# Substitutions in a minibinder against a GNAT family N-acetyltransferase

The target is a GNAT family N-acetyltransferase from Microbacteriaceae.

Target sequence: MQAKSWGELTTDELYSFVKLRTDVFFVEQKVDEEELDNRDQEPGTRHYWITDATGCAAYIRVLVNDQPEHLDARHIIGRVVVRADRRGEGLAQLLLAQALIDFAGHAMVLHAQVYVAPLYAKFGFVEFGEPFDEATIMHIGMYRQADS

Starting binder, 76 residues: NLSKKEKQHERRLRYLKVYQPVVAKRSAVHRIIKALEAKVKAGKASKEDKKLLKEKRKEKAGLEKLADFVIALIFQ

All structures and outcomes below are computational predictions, not experimental measurements.

## Step 1. R12L and I71T

Carrying R12L and I71T, the binder is predicted to bind far more weakly than its parent, the starting design. L12 still rests on target I101 but cannot form the arginine's salt bridge to target D147. T71 keeps contact with target F123 and adds K122. The binder shifts, and its L16 and I74 leave I101, so a new salt bridge from binder R11 to D147 appears insufficient compensation.

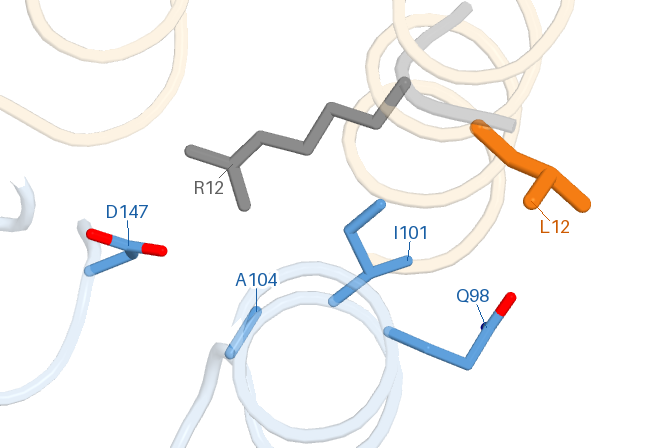
R12L beside target Q98, I101, A104 and D147, with the old side chain gray, the new one orange and target residues blue. In every panel, a dashed line is a polar contact in that particular model; the text follows the consensus of the predictions, so the two can differ.

## Step 2. L13W and I74N

The L13W/I74N variant, modelled with the target, appears a much weaker binder than the parent. Both original side chains lie against target I101, whereas neither replacement holds a steady contact. The binder moves, losing the salt bridge from its R12 to target D147. Tryptophan may be too bulky, and asparagine too polar, for this hydrophobic patch.

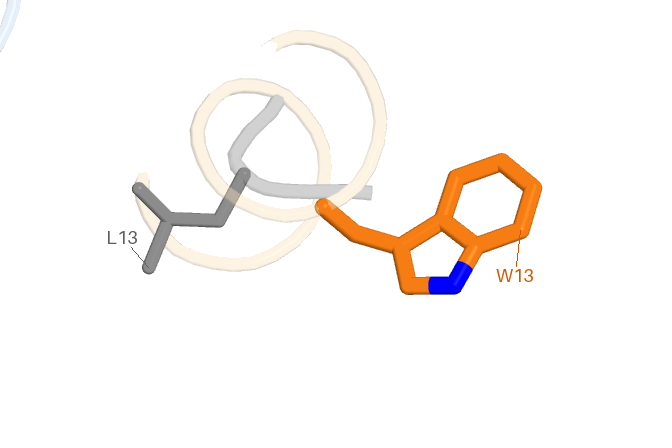
L13W, with the old binder laid onto the new pose and no target residue near enough to draw.

## Step 3. R31Q and K34L

Together, R31Q and K34L move predicted binding little in either direction. Q31 removes a positive charge near target R86, but also trades a salt bridge with target E89 for hydrogen bonds to E89 and the D85 backbone. These effects may cancel. L34 only grazes D85, and the starting design remains the parent.

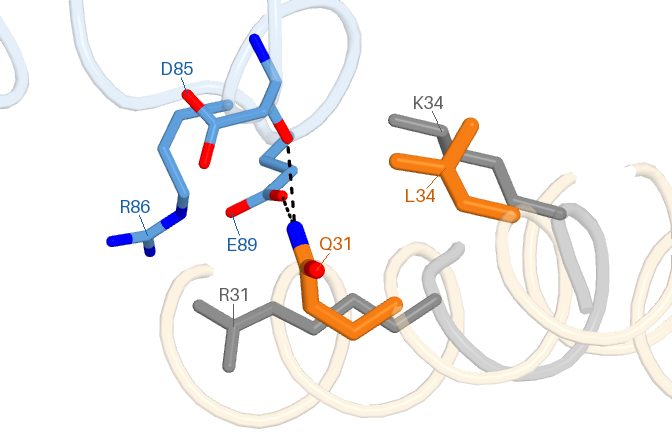
R31Q and K34L near target D85, R86 and E89.

## Step 4. Y19L and K25A

Against the parent, the Y19L/K25A variant is predicted to bind more tightly. Y19 spans target Q93, L94 and A97, while the smaller leucine contacts only L94. Binder R26 and I71 now reach Q93, suggesting that removing the ring lets neighboring residues settle against the target helix. Position 25 has no steady contact in either form, though an indirect contribution is possible. Both substitutions are carried forward.

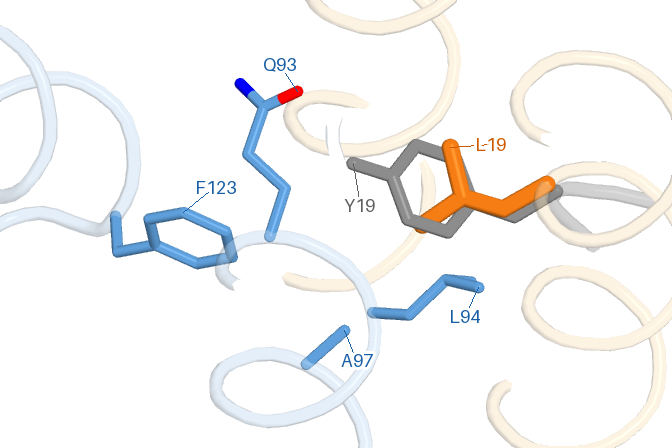
Y19L among target Q93, L94, A97 and F123.

## Step 5. R26E, H30R and K60E

With R26E, H30R and K60E, the binder is predicted to be impaired relative to the parent. E26 loses the arginine's contacts with target E89 and Q93, and E60 loses the lysine's hydrogen bond to the target G88 backbone. R30 leaves target R87 and E89 for G88. Replacing positive with negative charges near the acidic E89 is a plausible cause.

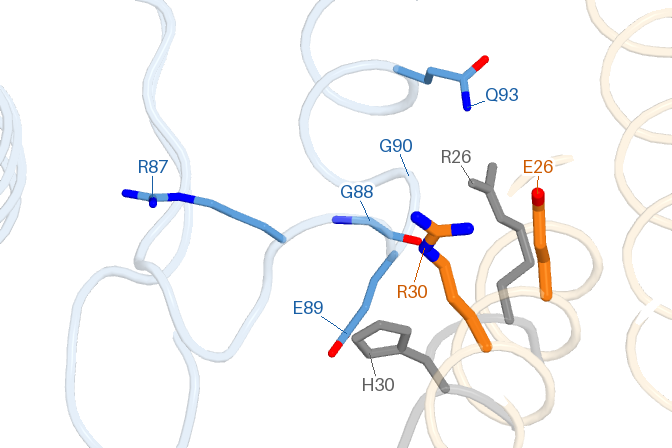
H30R and R26E beside target R87, G88, E89, G90 and Q93.

## Step 6. R26M and H30N

In the modelled complex, the R26M/H30N variant seems a stronger binder than the parent. M26 gives up the hydrogen bond to target Q93 but still lies along E89. N30 hydrogen-bonds to E89, replacing the histidine's bond to the target R87 backbone, and binder S27 gains a bond to target R86. This loop appears well served by neutral partners. The variant becomes the parent.

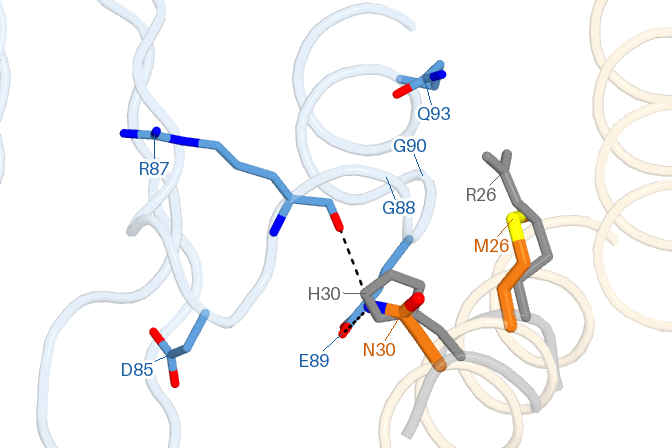
H30N and R26M near target D85, R87, G88, E89, G90 and Q93.

## Step 7. I32V, A61E and A67S

In effect, I32V, A61E and A67S leave predicted binding where it is. None of these binder positions contacts the target steadily before or after substitution, which probably explains why even an added charge is tolerated. The parent is retained.

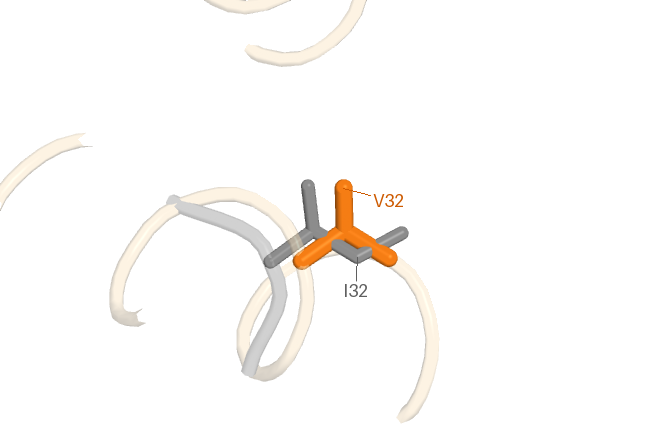
I32V, with no target residue close enough to show.

## Step 8. I32V and A67S

The I32V/A67S variant and the parent are predicted to bind about equally. Both positions again stay clear of the target. Since this step differs from the previous one only by omitting A61E, that glutamate appears to matter little. Neither substitution is adopted here.

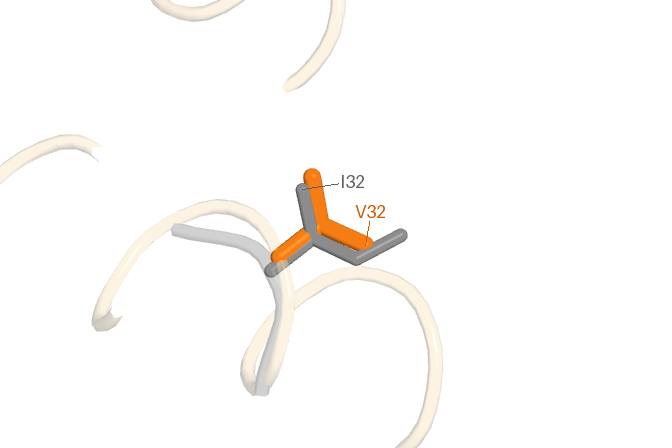
I32V, shown without target residues because none lies nearby.

## Step 9. R12Y and L19W

Bearing R12Y and L19W, the binder is expected to bind far less well than the parent. Y12 stays on target I101 but forfeits the D147 salt bridge, while W19 extends from target L94 to Q93. The binding pose changes, pulling binder L16 off target Q98 and I101, and binder V23 off target G90. The lost charge, the larger ring at 19, or both may be responsible.

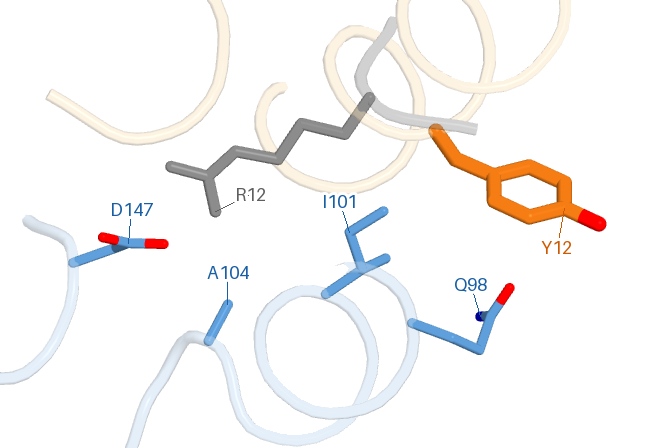
R12Y beside target Q98, I101, A104 and D147.

## Step 10. R12V, L13F and D68S

Modelled with the target, the R12V/L13F/D68S variant looks much weaker than the parent. V12 hardly reaches target I101 and cannot pair with D147, and F13 has no steady contact. S68 still touches target K122, but without the aspartate's salt bridge. Binder I74 also leaves I101, so charge pairing and hydrophobic packing deteriorate together.

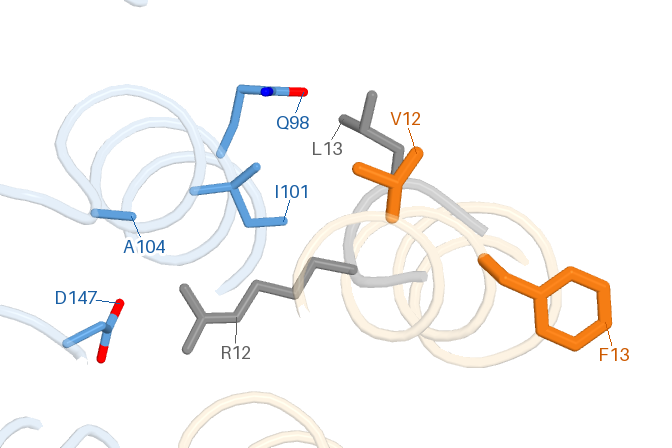
R12V and L13F near target Q98, I101, A104 and D147.

## Step 11. L19T and S27D

Combined, L19T and S27D push predicted binding sharply downward. In the parent, L19 rests on target L94, and S27 hydrogen-bonds to target R86 and E89. The variant cannot be placed reliably on the target, so its contacts are unknown. Threonine offers less hydrophobic surface and aspartate could repel E89, but both explanations are conjecture.

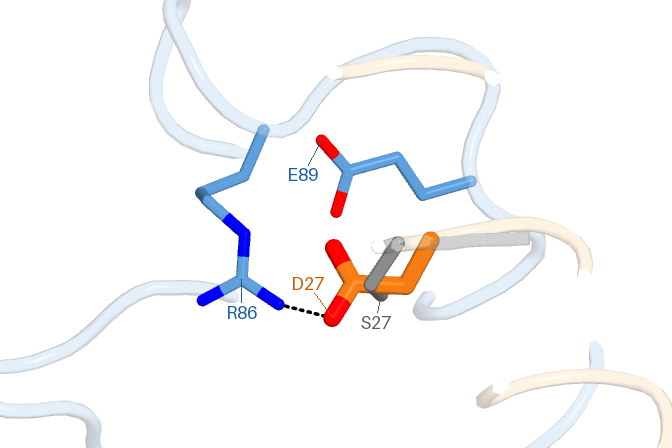
S27D with target R86 and E89.

## Step 12. H9R, P21K and A67S

Compared with the parent, the H9R/P21K/A67S variant has tighter predicted binding. H9 only brushes target I101, whereas the longer arginine lies against it, hydrogen-bonds to its backbone and forms a salt bridge with target D102. Positions 21 and 67 make no steady target contacts, and A67S shows no evident effect in steps 7 and 8. R9 is the visible explanation, although removing a proline may also steady the first helix. All three are carried forward.

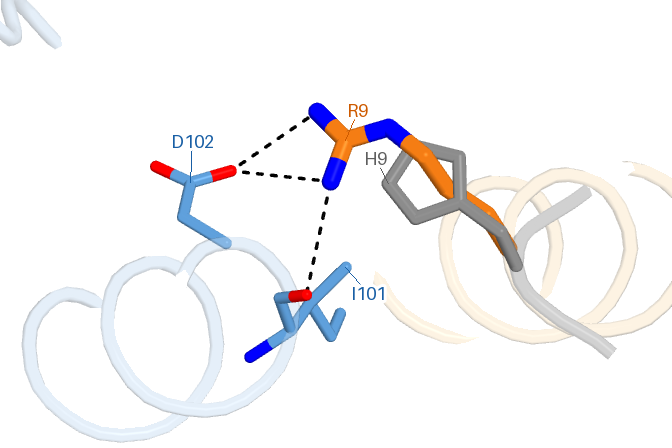
H9R beside target I101 and D102.

## Step 13. R12Y and K34R

Carrying R12Y and K34R, the binder falls below the parent in predicted binding. Y12 again lacks the salt bridge to target D147, and binder R9 and I74 lose their packing against target I101. R34 keeps the lysine's bond to the target D85 backbone and adds a bond to the R87 backbone and a salt bridge to E89, but sits near the like-charged R86. The losses around I101 seem to outweigh these gains.

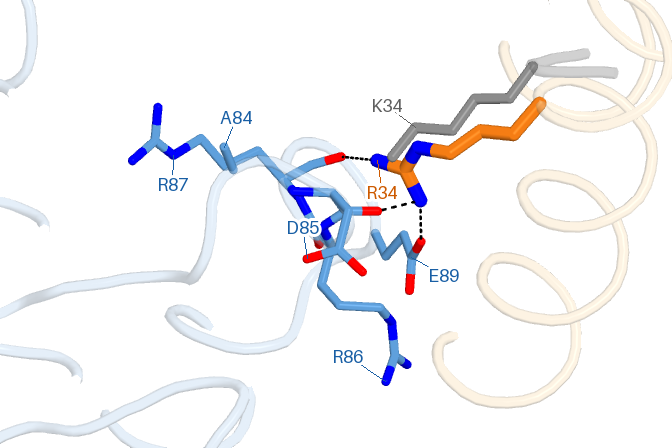
K34R among target A84, D85, R86, R87 and E89.

## Step 14. Q8R and L19M

The modelled Q8R/L19M variant seems no different from the parent as a binder. R8 hydrogen-bonds to the backbone of target S148, which Q8 scarcely touches, but a bond to the chain terminus may be worth little. M19 preserves contact with target L94 and adds Q93, consistent with a flexible hydrophobic chain standing in for leucine. The parent is kept.

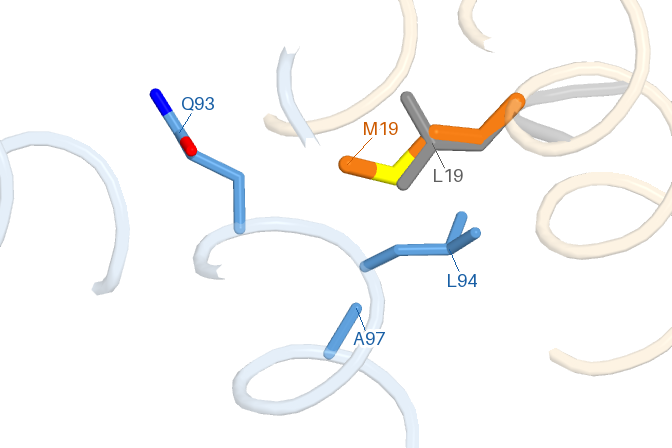
L19M near target Q93, L94 and A97.

## Step 15. L19Y and I74Y

Overall, L19Y and I74Y drive predicted binding far down. The restored Y19 contacts target Q93 as well as L94, while Y74 loses the isoleucine's hold on target I101. Binder Q76 gains contact with target K122, but binder K34 and K60 lose their backbone hydrogen bonds to target D85 and G88. The result agrees with steps 2 and 4 without separating the two tyrosines' effects.

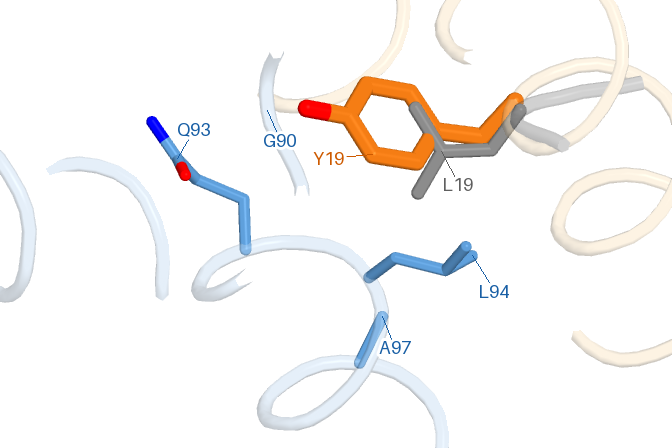
L19Y beside target G90, Q93, L94 and A97.

## Step 16. L16Y and K34I

Set against the parent, the L16Y/K34I variant is predicted to bind about the same. Y16 keeps the leucine's contacts with target L94, Q98 and I101, reaches M1 and A97, and hydrogen-bonds to the L94 backbone. I34 loses the bond to the target D85 backbone, which binder R31 takes up. Gains and losses may balance, and the parent stands.

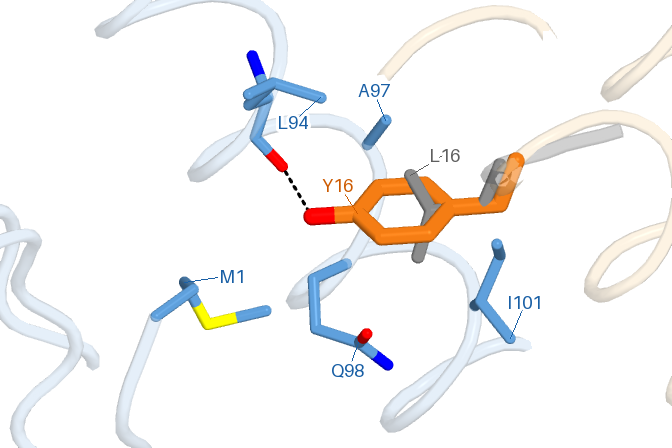
L16Y among target M1, L94, A97, Q98 and I101.

## Step 17. L19I and M26A

With L19I and M26A, the binder is predicted to be weaker than the parent. I19 still contacts target L94, and A26 still contacts target E89. However, binder V23 leaves L94, and binder K34 and K60 lose their backbone hydrogen bonds to target D85 and G88. Branching at 19 or shortening at 26 may alter how the helix sits. Neither substitution is kept.

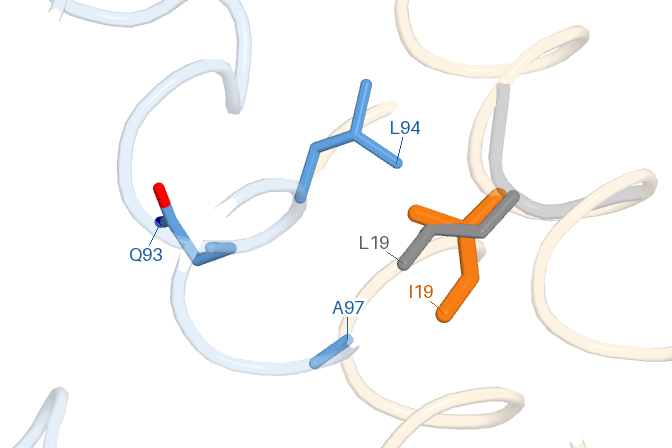
L19I near target Q93, L94 and A97.

## Final design and target preferences

The best design comes from step 12 and carries H9R, Y19L, P21K, K25A, R26M, H30N and A67S. Its interface is modelled with confidence, and its predicted binding is far stronger than that of the starting design.

Final sequence: NLSKKEKQRERRLRYLKVLQKVVAAMSAVNRIIKALEAKVKAGKASKEDKKLLKEKRKEKAGLEKLSDFVIALIFQ

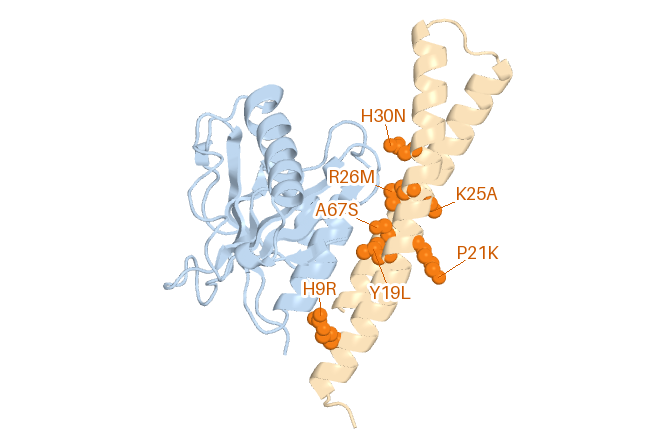
The final complex, with the target pale blue, the binder pale orange and side chains that differ from the start as orange spheres.

Because substitutions are tested in groups, preferences at single positions are inferences. The predictions favor hydrophobic coverage of the target helix bearing L94 and I101. Binder L13, L16, I74 and F75 surround I101, binder L19 and V23 cover L94, and binder I71 and F75 meet target F123. Leucine is favored at 19, with methionine apparently tolerated, and position 16 accommodates tyrosine.

Around this core, the predictions favor complementary charges: binder R9 with target D102, R12 with D147, and D68 with K122. At the target loop from D85 to G90, they favor M26 for packing, small neutral hydrogen-bonding residues at 27 and 30, and K60 for the G88 backbone. Position 34 appears more permissive.

The changes to avoid are those that accompany weaker predicted binding: replacing R12 with an uncharged residue, placing aromatics at 13, 19 or 74, putting small polar residues in the hydrophobic core, and introducing acidic residues near target E89.